Researcher: The target is a fimbria/pilus periplasmic chaperone from Escherichia coli, and the binder is a 73-residue minibinder.

Target sequence: MSLRCMIVIVLTSLCAGQVHAESGGQIPYPEKSRVIIRQGVDVHTTGSLTVTNPGSRPWLVQAWLENENGVREGHVYPELSRLEASFSRRLLIAPSQSQWSAEREGLNWLVIKLIPSTEPDGRNRLTIPVMLKLKVFLRSLILPSNSGHAAK

Starting binder: DFDEEDEDEEEDADSMEIWIFARLEHDGQAIFAGYPRWPVIKDDDEERKEVLEKYAKKVRKLAEEVIEKYLKR

Backbone model:
């Protein structure tokens, strides 16, 4: 048996293992890399972001909002959800009142943790979660100057 | 003339941070968890995809090294 025959057998085994690689290459993605929430006067001051799962594997989606200091503040709906294969999910982002700045555009963070559904390979299971941190800009329509002087 | 800082203007505004983790279980118990952090990507959909694939390959290679060192003889 020549060395070339041994190499072909090994390559055939590697090709069989390649089937597992395609399931890990499609990762859910947000429709945009940042969110801008403009202060409104009509209803709720919320933003939204759609996350799409292009793959054939379900993912668990966990999302939350962090303030400028990296502390969880505000709400994201849903905070925890399952994103089925080929589905999209809209996240609603609701900053708290204290996250707004009357003097400047506030910068906060939307954190999205993506945990794939995995199957064991023999006695082992490899899971490769992905965490995305997106900028969330809280933008006032009008930046009031000296708003503390209104009592004058 | 305004020598403004145009190369910095929108770089960080559109960037997204990506963190890729690895969790390896053996017989139902976690034996490895890693937190590789890689640089932020602009909002280019194709570049985002390439970077995510690159990082996932690095994490898988790390996990394969652990399996080889810990679980083989």

Where is the site?

Modeller: It centres on target residues R123 to L134, mostly a strand, with which the binder's first strand pairs through backbone hydrogen bonds. The binder's helix rests against target L126 and I128. Every structure and change in binding here is computed, not measured.

Researcher: Call the best design so far the template. A56M lengthens a binder helix residue that only grazes target I128. Does it strengthen or weaken the complex?

Modeller: Neither, in the prediction, so the template stays. Methionine reaches target I27 and I128, while binder D14 stops packing against target R34. The added contact apparently brings no net benefit.

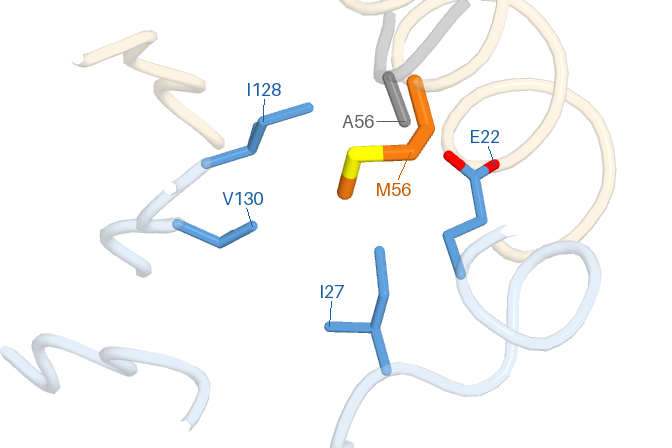
A56M near target E22, I27, I128 and V130, with the old side chain gray, the new one orange and target residues blue. Here and below, any dashes link polar atoms that lie close in one sampled model; a bond that most other predictions lack is treated as absent in the text.

Researcher: Binder M16, on the first strand, lies against target P30, L132 and L134, and loop residue D27 forms a salt bridge with target R123. Does the binder attach better after M16T/D27N?

Modeller: No, it is predicted to attach far less well. No reliable pose emerges, so there are no contacts to inspect. Shortening a hydrophobic side chain and removing a charge could each contribute.

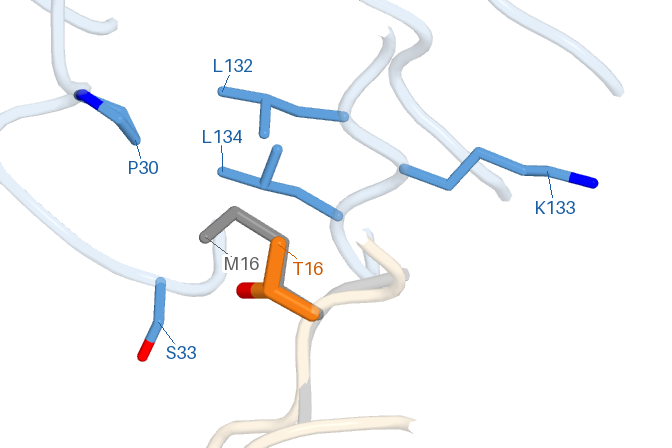
M16T with target P30, S33, L132, K133 and L134.

Researcher: Binder loop residue A13 brushes target K135, and strand residue H26 hydrogen-bonds to target R123 and N124. Is A13D/H26M worse at binding than the template?

Modeller: Yes, it is predicted to be worse, and its placement is uncertain. Methionine cannot reproduce histidine's side-chain hydrogen bonds, a plausible cause, though the new aspartate may share the blame.

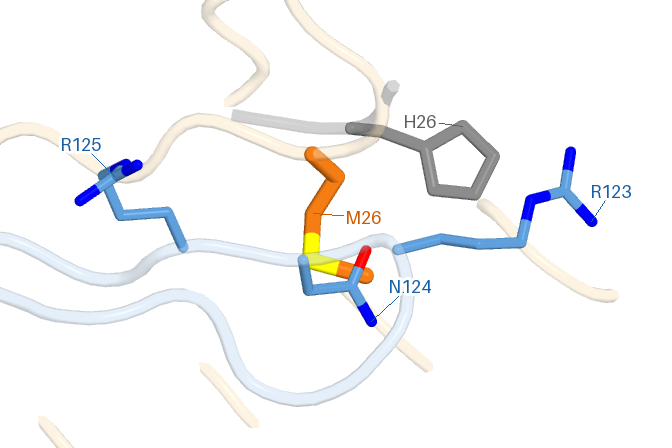
H26M laid onto the earlier design's pose, beside target R123, N124 and R125.

Researcher: Binder loop residue D14 has a salt bridge with target R34 and a backbone hydrogen bond to target S33. Which way does affinity move with D14A?

Modeller: Predicted affinity stays put, as does the template. Alanine loses both interactions and merely skims target K135, which suggests that this salt bridge is dispensable.

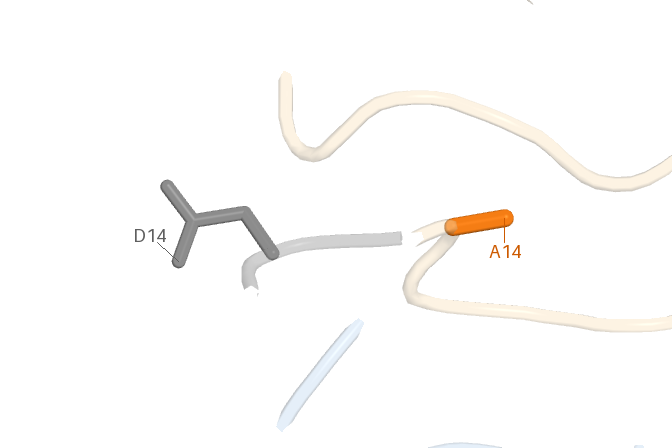
D14A, with the old binder laid onto the new pose and no target residue close enough to draw.

Researcher: D14N/L24F changes that aspartate again, along with a strand leucine touching target L126. True or false: this design binds less tightly than the template.

Modeller: False; it is predicted to bind more tightly and becomes the template. Binder N14 hydrogen-bonds to target R34, the phenylalanine lies against target N124, and binder I67 now meets target L126. Better packing may explain it, but neither change is tested alone.

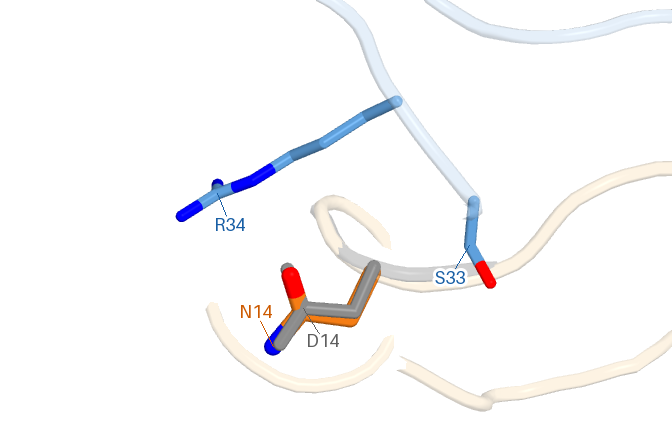
D14N beside target S33 and R34.

Researcher: Binder P36, on the second strand, has no lasting target contact, and helix residue D45 only grazes target E31. Does P36A/D45K strengthen or weaken the complex?

Modeller: It strengthens the modelled complex, and both changes carry forward. The lysine packs against target Y29 and forms a salt bridge with target E31, plausibly turning repulsion into attraction. The alanine makes no steady contact, though it may suit a strand better than proline. The pose shifts, giving up some contacts while binder S15 pairs with the backbone of target K135.

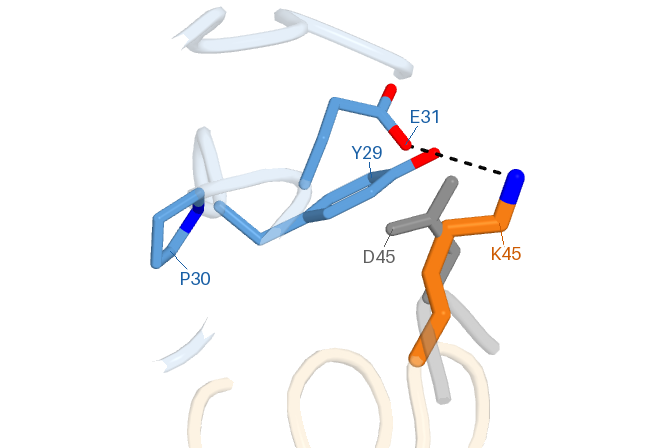
D45K with target Y29, P30 and E31.

Researcher: Binder A13 now has no steady partner, while helix residue L52 sits against target I27 and Y29. Is A13I/L52E worse at binding than the template?

Modeller: Yes, far worse in the prediction. The isoleucine hardly reaches target K135, the glutamate keeps target I27 but loses Y29, and binder K45 loses its salt bridge. A charge on that hydrophobic patch is the likeliest cause, although it is not isolated.

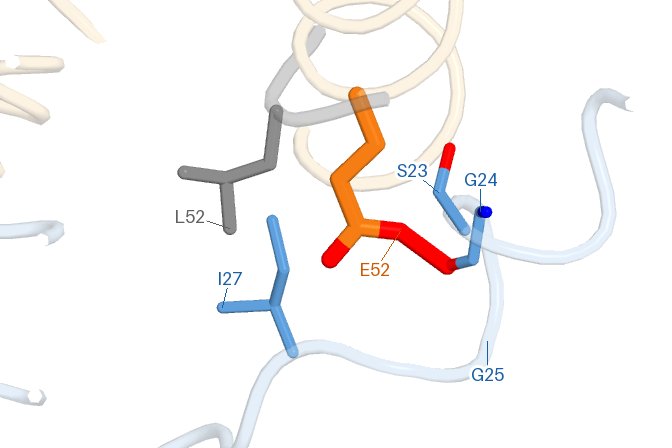
L52E near target S23, G24, G25 and I27, with the old binder laid onto the new pose.

Researcher: Binder strand residue R23 pairs with target T127, backbone to backbone. Which way does affinity move with R23L?

Modeller: Nowhere, by the prediction, so the template stands. Leucine keeps the same hydrogen bonding, which presumably asks little of the side chain.

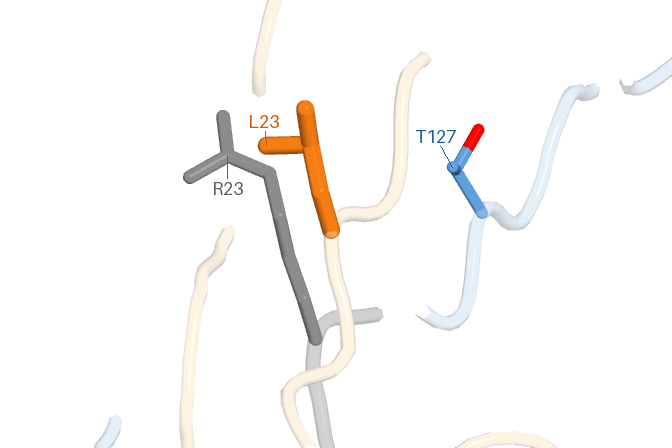
R23L beside target T127.

Researcher: Binder loop residue E10 has no regular target contact, and M16 now touches target P30 and L134. True or false: E10Q/M16L binds less tightly.

Modeller: False; predicted binding is roughly equal, and the changes are not kept. The glutamine stays free, and the leucine meets target L132 and L134, with a few contacts lost elsewhere. Another sizeable hydrophobic residue seems acceptable here.

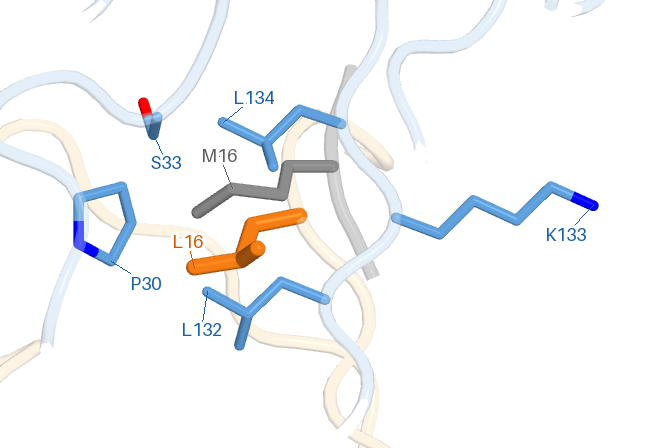
M16L among target P30, S33, L132, K133 and L134.

Researcher: Binder Q29, on the second strand, makes no persistent contact with the target. Does Q29E strengthen or weaken the complex?

Modeller: It does neither in the model, and the template stays. Glutamate finds no partner either, so its charge probably matters little.

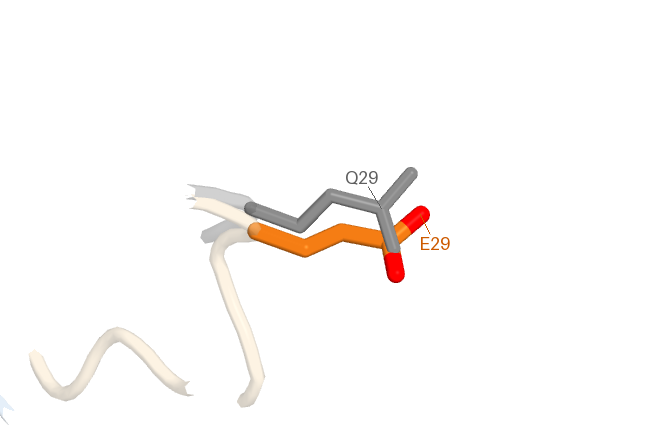
Q29E, with no target residue near enough to draw.

Researcher: D27N/L71G changes the aspartate paired with target R123 and a helix leucine that brushes target N124. Does the binder attach better?

Modeller: No, it is expected to attach less well. The asparagine keeps the backbone bond and packing with target R123 but loses the salt bridge, and the glycine has no steady contact. Both designs containing D27N fare worse, hinting that the charge matters, though glycine may also loosen the helix.

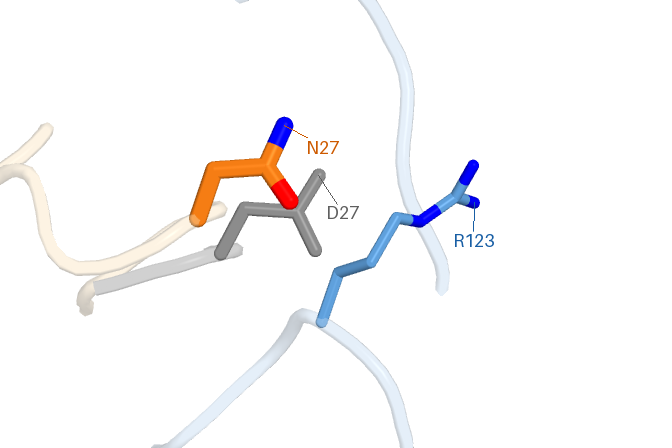
D27N beside target R123, with the old binder laid onto the new pose.

Researcher: Binder helix residue R60 lies across target L126 and I128, and L71 still brushes target N124. Is R60S/L71M worse at binding than the template?

Modeller: Yes, it is predicted to be worse. Serine scarcely reaches those two hydrophobic residues, while methionine stays as marginal as the leucine. Binder E53 also loses target G25. Arginine's long carbon chain probably supplies packing that serine cannot.

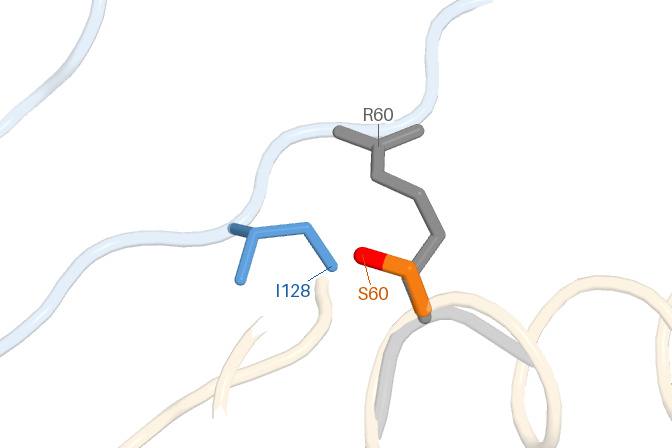
R60S near target I128, with the old binder laid onto the new pose.

Researcher: Binder D3 lies in the acidic opening loop, without a stable target contact. Where does affinity go with D3S?

Modeller: Computed affinity stays level, so the template is unchanged. The pose shifts, but serine is just as unengaged, suggesting that this position lies outside the interface.

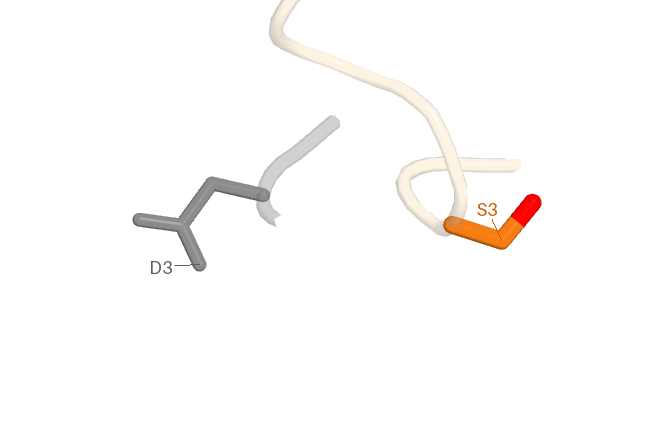
D3S, with the old binder laid onto the new pose and no target residue within drawing range.

Researcher: Binder strand residue F21 covers target P129 and M131, and helix residue E53 touches target G25 and Q26. True or false: F21I/E53G binds less tightly.

Modeller: True, according to the prediction. Isoleucine keeps its backbone bond and packing with target P129 but misses M131, and glycine only skims target G24, G25 and I27. Contacts around binder S15 also rearrange. Reduced packing or a more flexible helix could be responsible.

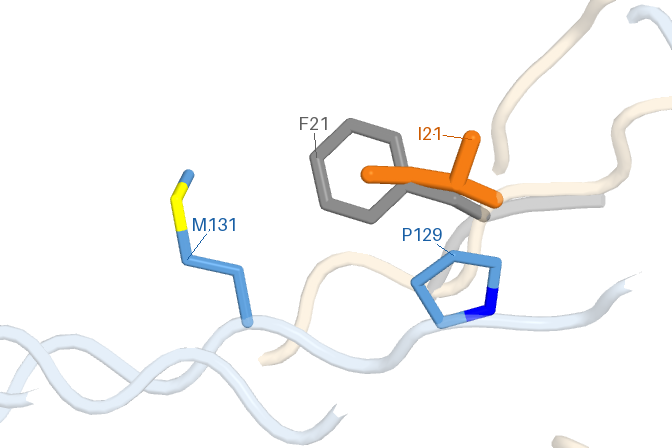
F21I with target P129 and M131.

Researcher: Binder strand residue W19 both packs against target M131 and pairs with its backbone. Does W19T strengthen or weaken the complex?

Modeller: Neither, as modelled, and the template stays. Threonine retains both interactions, and binder F24 gains contact with target R125. Threonine suits strands, and the large ring appears unnecessary.

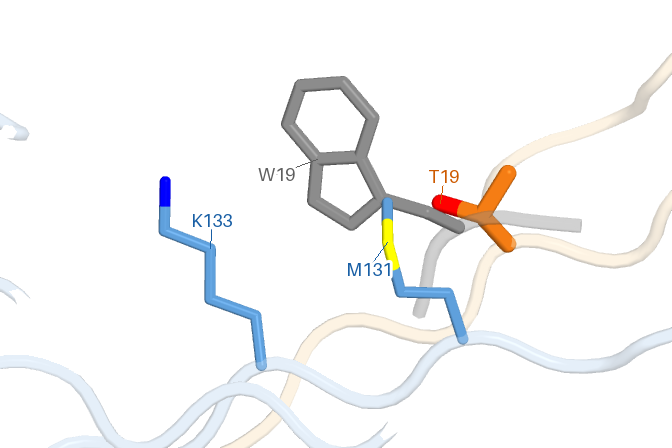
W19T beside target M131 and K133.

Researcher: Binder loop residue S15 touches target S33 and R34 and pairs with target K135, while binder R23 pairs with target T127. Does S15A/R23F attach better?

Modeller: No, predicted attachment is about as before, so neither change is kept. Both backbone pairings survive. Alanine loses target R34 and phenylalanine gains target P129, so these side chains may either offset each other or matter little.

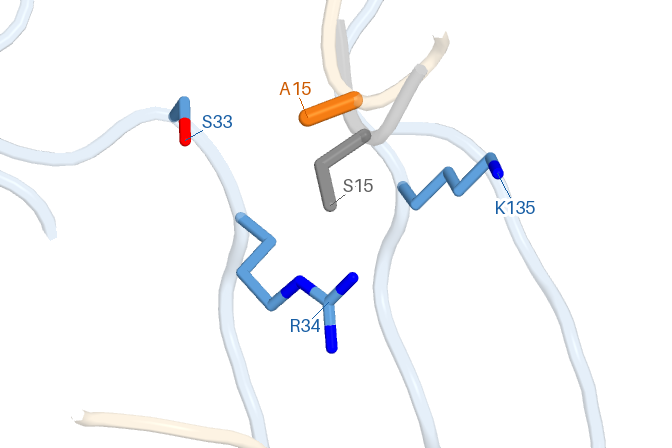
S15A with target S33, R34 and K135.

Researcher: Binder strand residue E17 pairs with the backbone of target K133, and binder E53 rests on target G25 and Q26. Is E17K/E53H worse at binding than the template?

Modeller: Yes, the prediction is worse. Lysine keeps the pairing and touches target W109, while histidine hydrogen-bonds to the backbone of target G25 and still meets Q26. These contacts do not explain the drop, though a positive charge beside target K133 might.

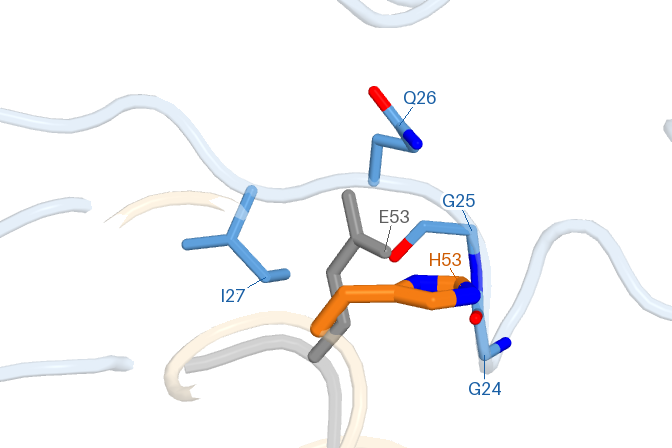
E53H near target G24, G25, Q26 and I27.

Researcher: Binder I18, on the first strand, sits against target L132. Which way does affinity move with I18V?

Modeller: Upward in the prediction, making this the template. Valine still touches target L132, and in the shifted pose binder M16 gains target S33. However, binder F21 loses target M131 and binder K45 loses its salt bridge. The smaller side chain may let the strands settle better, but the contacts give no clear explanation.

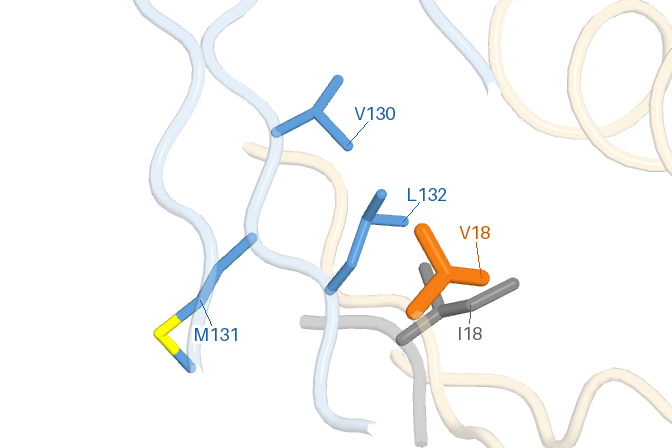
I18V with target V130, M131 and L132.

Researcher: Binder helix residue R48 hydrogen-bonds to the backbone of target P30 and E31 and lies against target P30, K32 and S33. Binder E53 still touches target G25 and Q26. True or false: R48I/E53N binds less tightly.

Modeller: False; computed binding is about equal, and the template holds. Isoleucine keeps the packing without the hydrogen bonds, while asparagine touches target Q26 and bonds to the backbone of target I27. New hydrogen bonds from binder K42 and D43 to target S33 may help compensate.

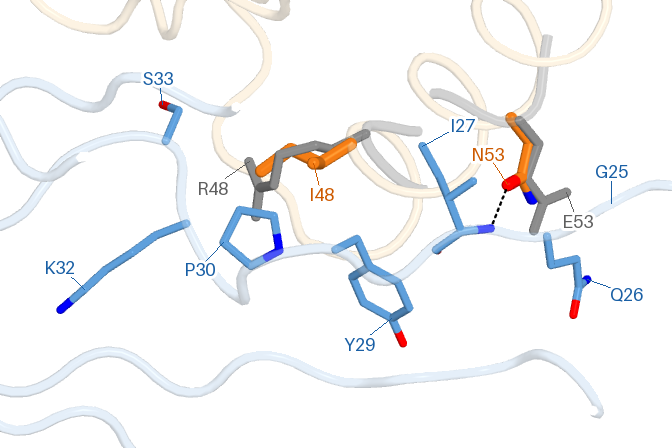
R48I/E53N with target G25, Q26, I27, Y29, P30, K32 and S33.

Researcher: Which design is best overall?

Modeller: The one carrying D14N/I18V/L24F/P36A/D45K. It is predicted to bind far better than the starting binder, and its interface is modelled with confidence.

Final binder: DFDEEDEDEEEDANSMEVWIFARFEHDGQAIFAGYARWPVIKDDKEERKEVLEKYAKKVRKLAEEVIEKYLKR

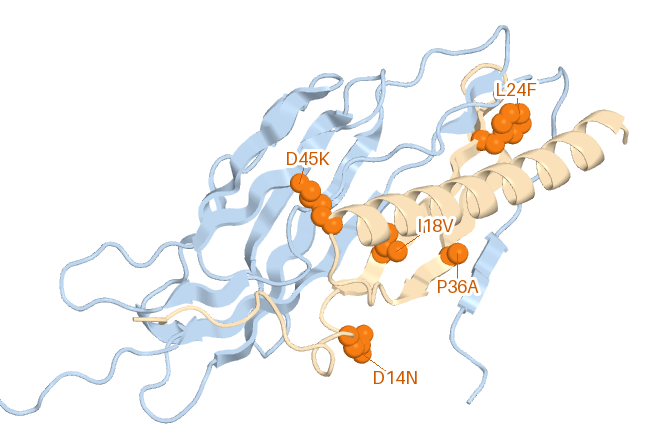
The final complex, with the target pale blue, the binder pale orange and side chains that differ from the start as orange spheres.

Researcher: What does this target want from a binder?

Modeller: The predictions favor backbone pairing from binder S15 to D27 along target K135 to R123. Along that stretch, they favor methionine or leucine at binder position 16 and valine over isoleucine at 18, both against target L132. They also favor keeping binder F21 on target P129, with binder F24, a hydrogen-bonding H26 and an acidic D27 around target R123 to L126. Binder positions 19 and 23 tolerate quite different side chains.

On the binder's helix, they favor lysine at 45 near target E31, a hydrophobic residue at 52 against target I27 and Y29, and a long side chain at 60. They disfavor designs with a charge at 52, a small polar residue at 16, lysine at 17, a neutral residue at 27 or glycine in the helix. Of the predicted gains, only I18V is isolated; the other preferences are inferred from paired changes.